Client: The target is a bacterial protein with a HicB-like antitoxin domain: MKRIIQFHISKGDKYYTAEGVDLPVVTQGKTLDELAVNIQEAVDLHLEGENPADFDIAPNPSVLMNFELPQIHA

The starting design is an 85-residue minibinder: SKVIKREDYEKVINGLEKYLEEKGDIEDAPKFRNELVKRKQKLKLEADFAIHRPFAKMLKDVNNGKSIKEAFEDFRKELEKSVIN

Co-folded model of the target and the binder:
Amino acid sequence: MKRIIQFHISKGDKYYTAEGVDLPVVTQGKTLDELAVNIQEAVDLHLEGENPADFDIAPNPSVLMNFELPQIHA
Amino acid sequence: SKVIKREDYEKVINGLEKYLEEKGDIEDAPKFRNELVKRKQKLKLEADFAIHRPFAKMLKDVNNGKSIKEAFEDFRKELEKSVIN
């Protein structure tokens, strides 16, 4: 069972987009703080009325936001 | 490798087309996500992954400047490749 649900984060011109690795969930936010809230809401909505174990997810999982930054010139 | 039944494909496409006709603005991606989630609750679980990846690409394409009409058509064509009768 997964204790951590992973999302890949990318940034376009207007929005951060989060794409679920472990769940078929996608959402967006204008800021990373807003995105984190929207990820929680999207996961909760996806699992509403469901048993998380059916998706190989442990009770009360945490979320990992994987955001690969552009190349750094330091 | 994921496949979609024709009926599930039609439910998703018809729902999104109706929403686009009424609202006409895909910049409100949370509303499109919520509509898709409602249809997911009526679909088999495996169809969600077949829809999820193309849907995510549609949102990214619009965010990167593709027109809503063009992004939706690409989404429809991509899903159609996975449809079985």

What is the site like?

Consultant: It spans the target's strands and loops from Ser10 to Gln28, plus a partly helical stretch from Leu45 to Phe55. All structures and outcomes here are computed, not measured.

Client: The first change to the binder is p.Leu45Glu, in helix 3. The starting design has no reliable pose, so Leu45's contacts are unknown. Does it reduce the hold on the target?

Consultant: Yes, the predicted hold is reduced. The mutant has no reliable pose either, so contacts cannot explain why. The starting design remains the parent, the best design so far.

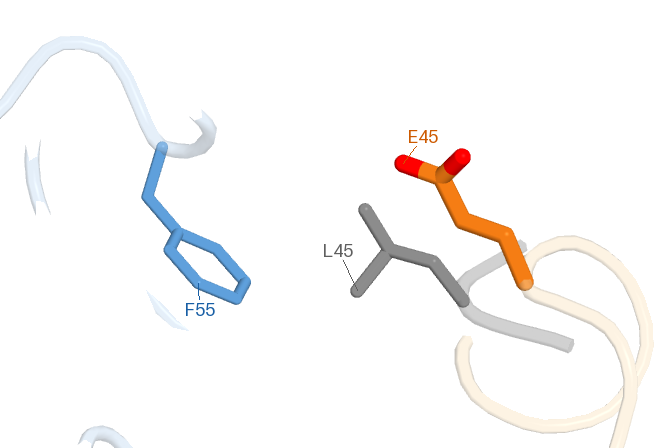
The change p.Leu45Glu, with the old side chain gray, the new one orange and target Phe55 blue. Dashes in these pictures mark polar contacts in a single prediction; a bond that most other predictions lack is treated as absent in the text.

Client: How is binding affected by p.Asp48Gln with p.Asn63Ser, both in helix 3 and without known contacts?

Consultant: Positively, in the prediction, and this becomes the parent. A pose emerges: binder Gln48 rests on target Pro24, while binder Ser63 hydrogen-bonds to the backbone of target Asp13, Lys14 and Tyr15. Shedding a negative charge may suit this acidic site, and serine may fit the loop, but neither change earns the credit alone.

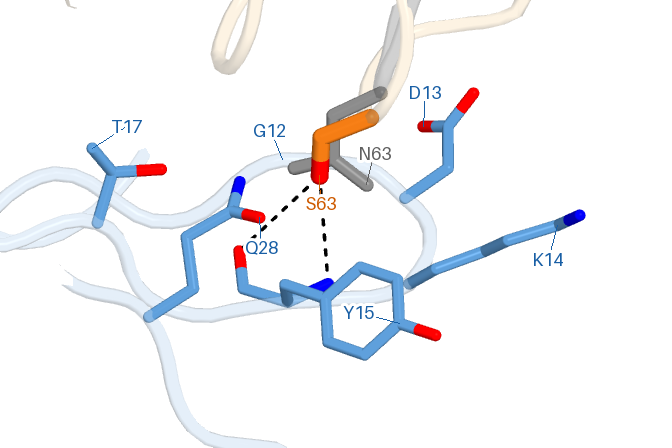
The change p.Asn63Ser with target Asp13, Lys14 and Tyr15.

Client: The binder's loop residue Glu27 bonds through its backbone to target Tyr15. Binder His52, in helix 3, lies against target Glu19, Pro24 and Val25 and hydrogen-bonds to Gly20's backbone. Tell me if p.Glu27Leu with p.His52Asn compromises binding.

Consultant: Yes, predicted binding is severely compromised, with no dependable pose. Asparagine may be too short to replace the ring, though either change could be responsible.

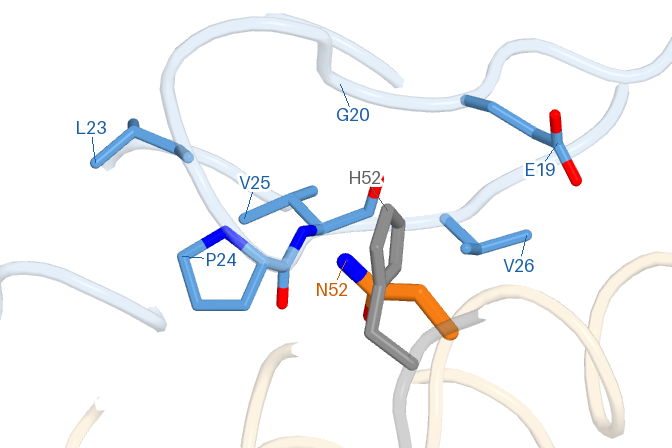
The change p.His52Asn with target Glu19, Gly20, Pro24 and Val25.

Client: Binder Gly65, in a loop, grazes target Asp13. Predict the direction in which p.Gly65Leu shifts affinity.

Consultant: Downward; affinity is expected to drop, and the placement becomes uncertain. So faint a contact explains little; perhaps the loop needs glycine's backbone freedom.

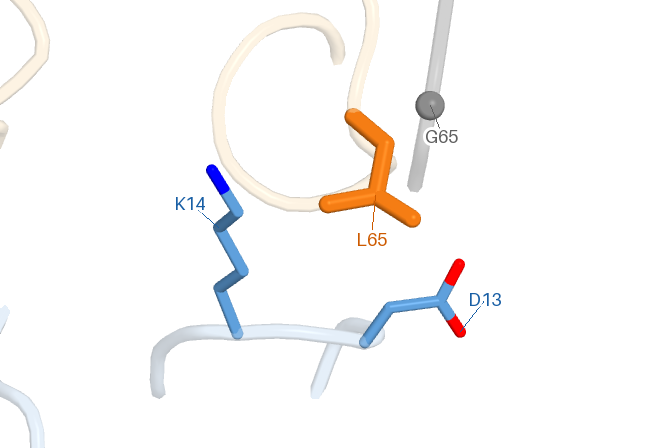
The change p.Gly65Leu with target Asp13 and Lys14.

Client: Binder Asn34, in helix 2, touches target Leu45. Beyond His52's site at target Gly20, binder Ala56 meets target Glu19 and Val26, and binder Lys60 meets target Thr17 and salt-bridges Glu19. Do p.Asn34Leu, p.His52Ser, p.Ala56Asn and p.Lys60Arg together reduce the hold?

Consultant: Yes, the modelled hold is greatly reduced, and no clear pose remains. Losing the ring while putting a polar group against target Val26 may spoil the packing, but the causes cannot be separated.

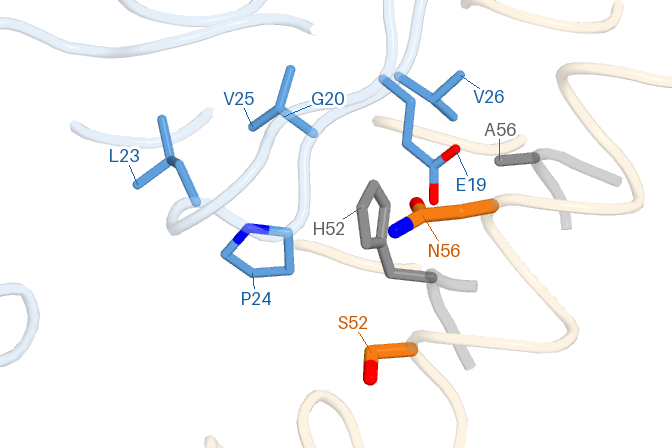
The changes p.His52Ser and p.Ala56Asn, overlaid on the parent's pose, with target Glu19, Gly20 and Val26.

Client: Binder Asn64, ending helix 3, hydrogen-bonds to the backbone of target Asp13. How is binding affected by p.Asn64Val?

Consultant: Very negatively, by prediction, leaving no trustworthy pose. Valine's side chain cannot hydrogen-bond, and its branching may also suit the helix end poorly.

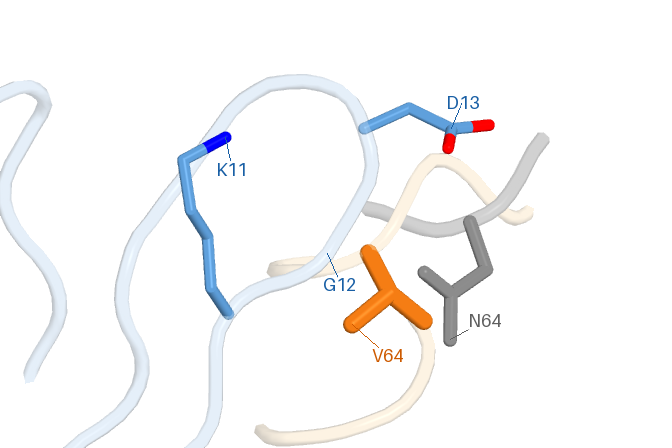
The change p.Asn64Val, overlaid on the parent's pose, with target Lys11, Gly12 and Asp13.

Client: Binder Lys40, in helix 2, hydrogen-bonds to the backbone of target Pro24. Tell me if p.Lys40Phe compromises binding.

Consultant: Yes, computed binding is compromised, and the pose is unresolved. Phenylalanine's ring offers that backbone carbonyl no donor, which probably removes an anchor.

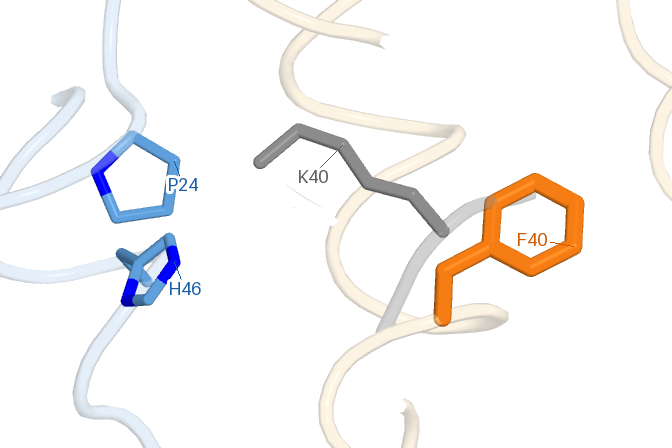
The change p.Lys40Phe with target Pro24 and His46.

Client: Binder Ala29, in helix 2, touches target Gln28, while binder Gln48, His52 and Ala56 cover target Glu19, Gly20 and Pro24 to Val26. Which way do p.Ala29Ser, p.Gln48Ser, p.His52Phe and p.Ala56Leu shift affinity?

Consultant: Downward; predicted affinity drops, and the pose shifts. Binder Ser29 skims target Tyr15, and binder Ser48, Phe52 and Leu56 cover much the same patch as before, without the bond to target Gly20. Binder Pro30, Arg33 and Val37 gain target Lys30, Tyr15 and Thr27 respectively, but binder Phe49 loses target Leu23. The added bulk may push helix 3 out of place.

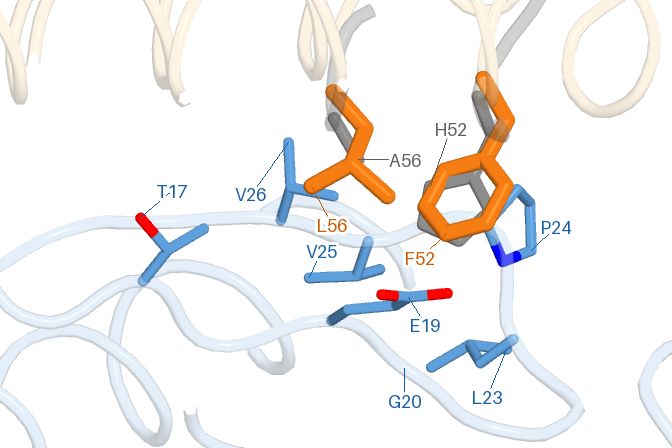
The changes p.His52Phe and p.Ala56Leu with target Glu19, Pro24, Val25 and Val26.

Client: Binder Arg33, in helix 2, hydrogen-bonds to target Thr27 and touches Ala42. Binder Glu27, His52 and Ala56 have the parent's contacts already described. Do p.Glu27Asp, p.Arg33Lys, p.His52Glu and p.Ala56Tyr loosen the hold?

Consultant: Yes, the predicted hold is far looser, with no settled pose. Glutamate may be repelled by target Glu19, and tyrosine may crowd alanine's space, though neither is tested alone.

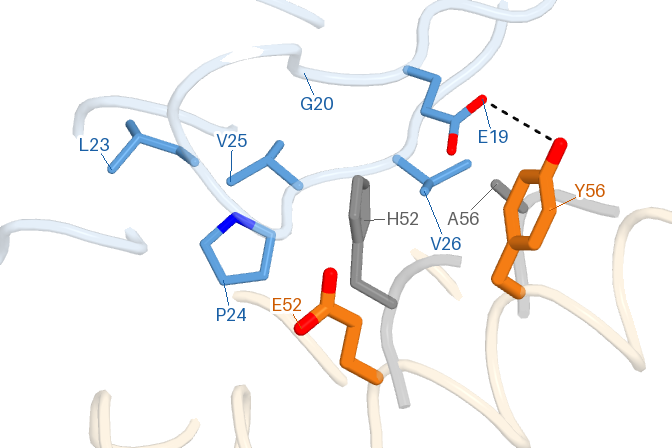
The changes p.His52Glu and p.Ala56Tyr with target Glu19, Gly20 and Val26.

Client: Binder Gln41, in helix 2, brushes target His46 and Glu50. How is binding affected by p.Gln41Arg?

Consultant: It isn't, really, in the prediction. Arginine hydrogen-bonds to the backbone of target Leu45 and Glu48, but immobilizing a long, well-solvated side chain may cancel the benefit. The parent keeps Gln41.

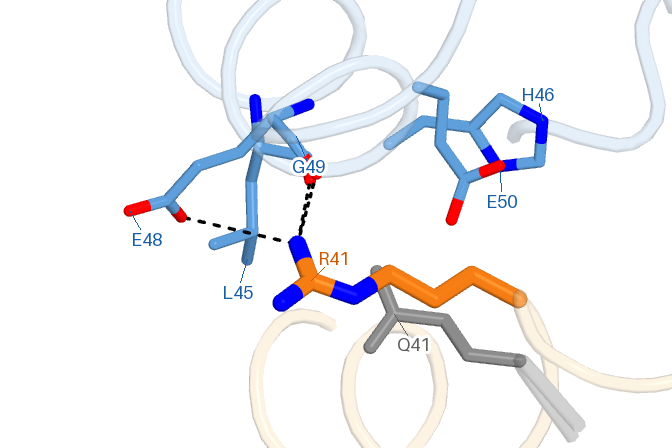
The change p.Gln41Arg with target Leu45, His46, Glu48 and Glu50.

Client: Binder Phe49, in helix 3, lies on target Asp22, Leu23 and Pro24. Tell me if p.Phe49Trp compromises binding.

Consultant: It doesn't; it greatly strengthens predicted binding, and this mutant becomes the parent. Tryptophan meets the same residues, and binder His52 now also presses against target Gly20. The broader ring probably covers this loop more fully.

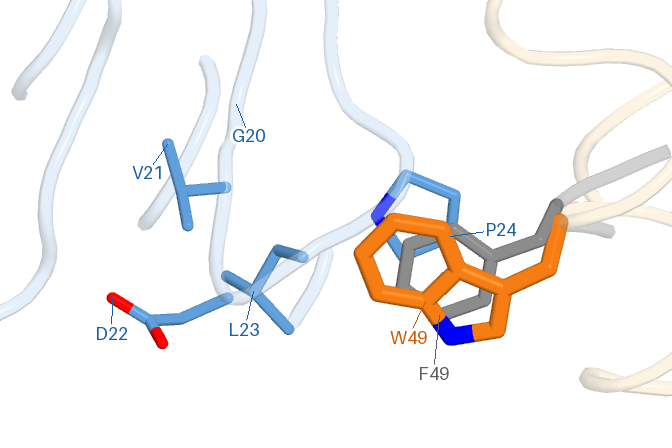
The change p.Phe49Trp with target Gly20 through Pro24.

Client: Binder Ser63 bonds to the backbone of target Lys14 and Tyr15 and rests against that tyrosine. Predict how the reversion p.Ser63Asn shifts affinity.

Consultant: Downward; computed affinity drops. Asparagine keeps target Tyr15 and engages Gly12, Asp13 and Thr17, but binder Asn64 loses its bond to target Asp13. The smaller serine seems to let its neighbour settle, and it stays.

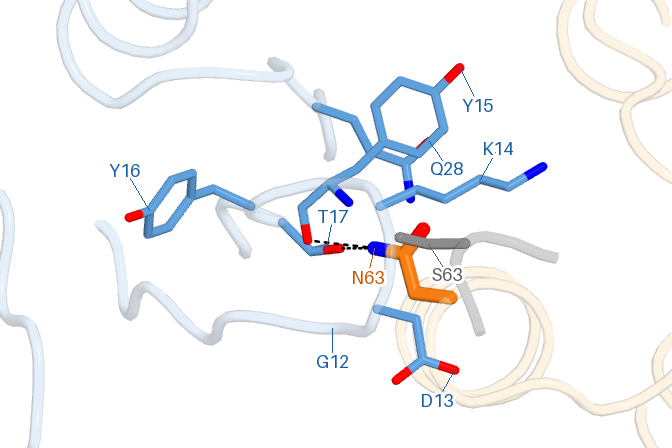
The change p.Ser63Asn with target Gly12, Asp13, Tyr15 and Thr17.

Client: In this parent, Ala29 has no steady contact. In helix 3, binder Leu45 touches target Pro24 and Phe55, binder Arg53 grazes target Glu19, and binder Phe55 meets target Val26. Do p.Ala29Val, p.Leu45Pro, p.Arg53Leu and p.Phe55Val reduce the hold?

Consultant: No, the predicted hold becomes firmer, and all four enter the parent. Binder Val29 reaches target Tyr15, binder Pro45 sits on target Phe55, and binder Leu53 and Val55 keep their predecessors' partners. Binder Arg33 and Trp49 gain packing with target Gln28 and Phe55 respectively, and binder Gln48 hydrogen-bonds to target Glu50, although binder His52 leaves target Glu19. The helices may seat better overall; no single change can be credited.

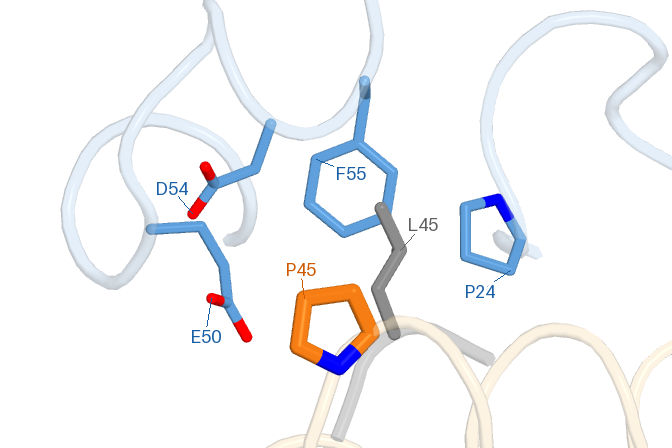
The change p.Leu45Pro with target Pro24, Glu50, Asp54 and Phe55.

Client: Binder Trp49 and His52 flank target Pro24, and binder Asn64 bonds to target Asp13. Binder Leu59, also in helix 3, touches target Val26 and bonds through its backbone to target Gln28. How is binding affected by p.Trp49Tyr, p.His52Tyr, p.Leu59Gln and p.Asn64Arg?

Consultant: Negatively, by a large predicted margin, and the binder cannot be placed reliably. Packing and hydrogen bonds probably suffer along the helix, with each change's share unknown.

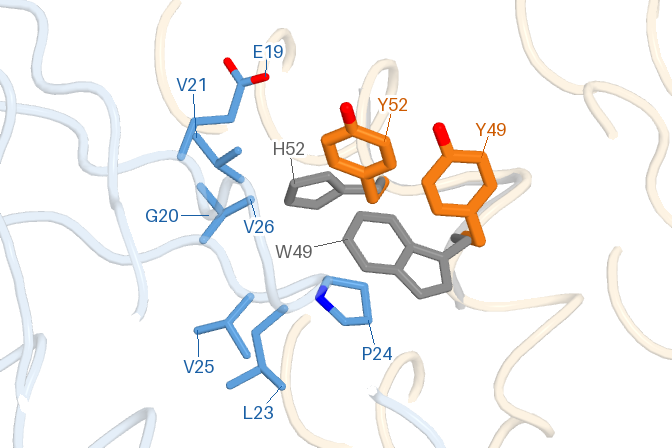
The changes p.Trp49Tyr and p.His52Tyr, overlaid on the parent's pose, with target Gly20, Leu23 and Pro24.

Client: Binder Gln41 skims target Leu45, His46 and Glu50, and binder Leu53 skims target Glu19. Binder His52 and Ser63 bond to the target backbone. Tell me if p.Gln41Ser, p.His52Arg, p.Leu53Arg and p.Ser63Asn compromise binding.

Consultant: Yes, modelled binding is badly compromised, without a credible pose. Asn63 is already unfavorable alone, and arginine may fit histidine's space poorly.

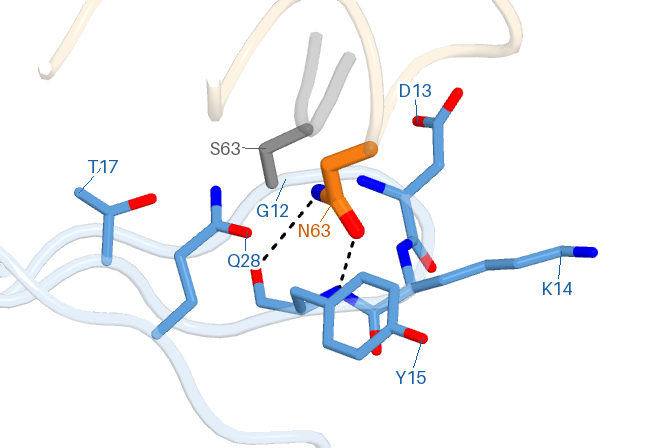
The change p.Ser63Asn with target Asp13, Lys14 and Tyr15.

Client: Binder Arg33 now touches and hydrogen-bonds to target Gln28, while binder Trp49, His52 and Ser63 hold the target loops around Pro24 and Tyr15. Which way do p.Arg33Met, p.Trp49Phe, p.His52Gln and p.Ser63Asn shift affinity?

Consultant: Downward; expected affinity falls steeply, and no pose is convincing. Two changes undo substitutions favored in isolation, which probably explains part of the fall.

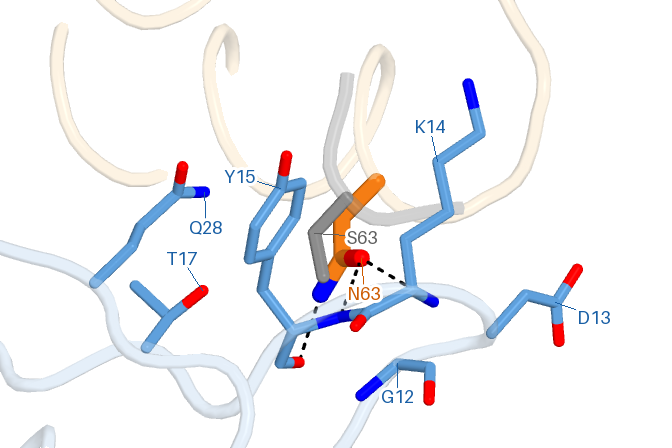
The change p.Ser63Asn with target Asp13, Tyr15, Thr17 and Gln28.

Client: Binder His52 bonds to target Gly20 and lies against Pro24 and Val25; binder Ala56 touches target Glu19 and Val26. Does p.His52Leu with p.Ala56Gly reduce the hold?

Consultant: Yes, the predicted hold is much reduced. Leucine keeps target Pro24 and Val25 but loses Gly20, and glycine hardly reaches alanine's partners. Binder Trp49 trades target Phe55 for Val21, binder Leu59 gains packing with target Gln28, and binder Gln48 loses its bond to target Glu50. Losing histidine's hydrogen bond and alanine's helix-stabilizing methyl group may both matter.

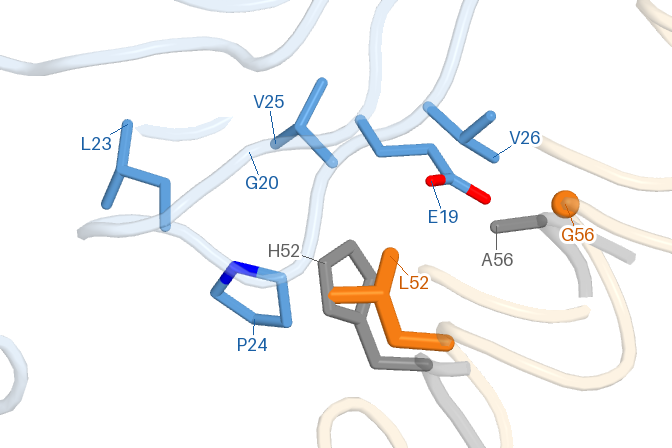
The changes p.His52Leu and p.Ala56Gly with target Glu19, Gly20, Pro24 and Val26.

Client: Which design is best overall?

Consultant: The current parent, carrying p.Ala29Val, p.Leu45Pro, p.Asp48Gln, p.Phe49Trp, p.Arg53Leu, p.Phe55Val and p.Asn63Ser. It is predicted to bind far better than the start, with a confidently modelled interface: SKVIKREDYEKVINGLEKYLEEKGDIEDVPKFRNELVKRKQKLKPEAQWAIHLPVAKMLKDVSNGKSIKEAFEDFRKELEKSVIN

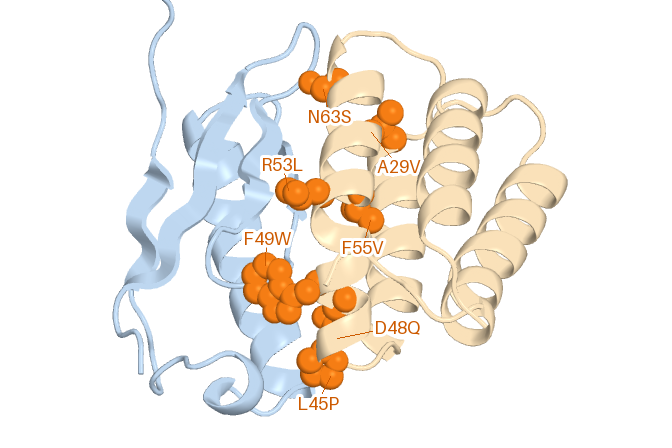
The final complex, with the target pale blue, the binder pale orange and side chains that differ from the start as orange spheres.

Client: What does this target want from a binder?

Consultant: The predictions favor a helix that covers the target's Asp22 to Val26 patch and hydrogen-bonds to exposed backbone. Single changes support a broad tryptophan ring at binder position 49, a small serine at 63, and hydrogen-bond donors at 40 and 64, lysine and asparagine.

Evidence from combined changes is less direct. It favors binder His52 against target Gly20 and a compact Ala56 beside it, since every mutant replacing either fares worse. The modelled interface also uses the binder's nonpolar Val29, Pro45, Val55 and Leu59 for packing, and its Arg33, Gln48 and Lys60 as polar partners for target Gln28, Glu50 and Glu19.

The predictions argue against swapping backbone-bonding side chains for hydrophobic ones, crowding binder position 56, or putting leucine in place of binder Gly65. They also disfavor new contacts that cost a neighbour its hydrogen bond.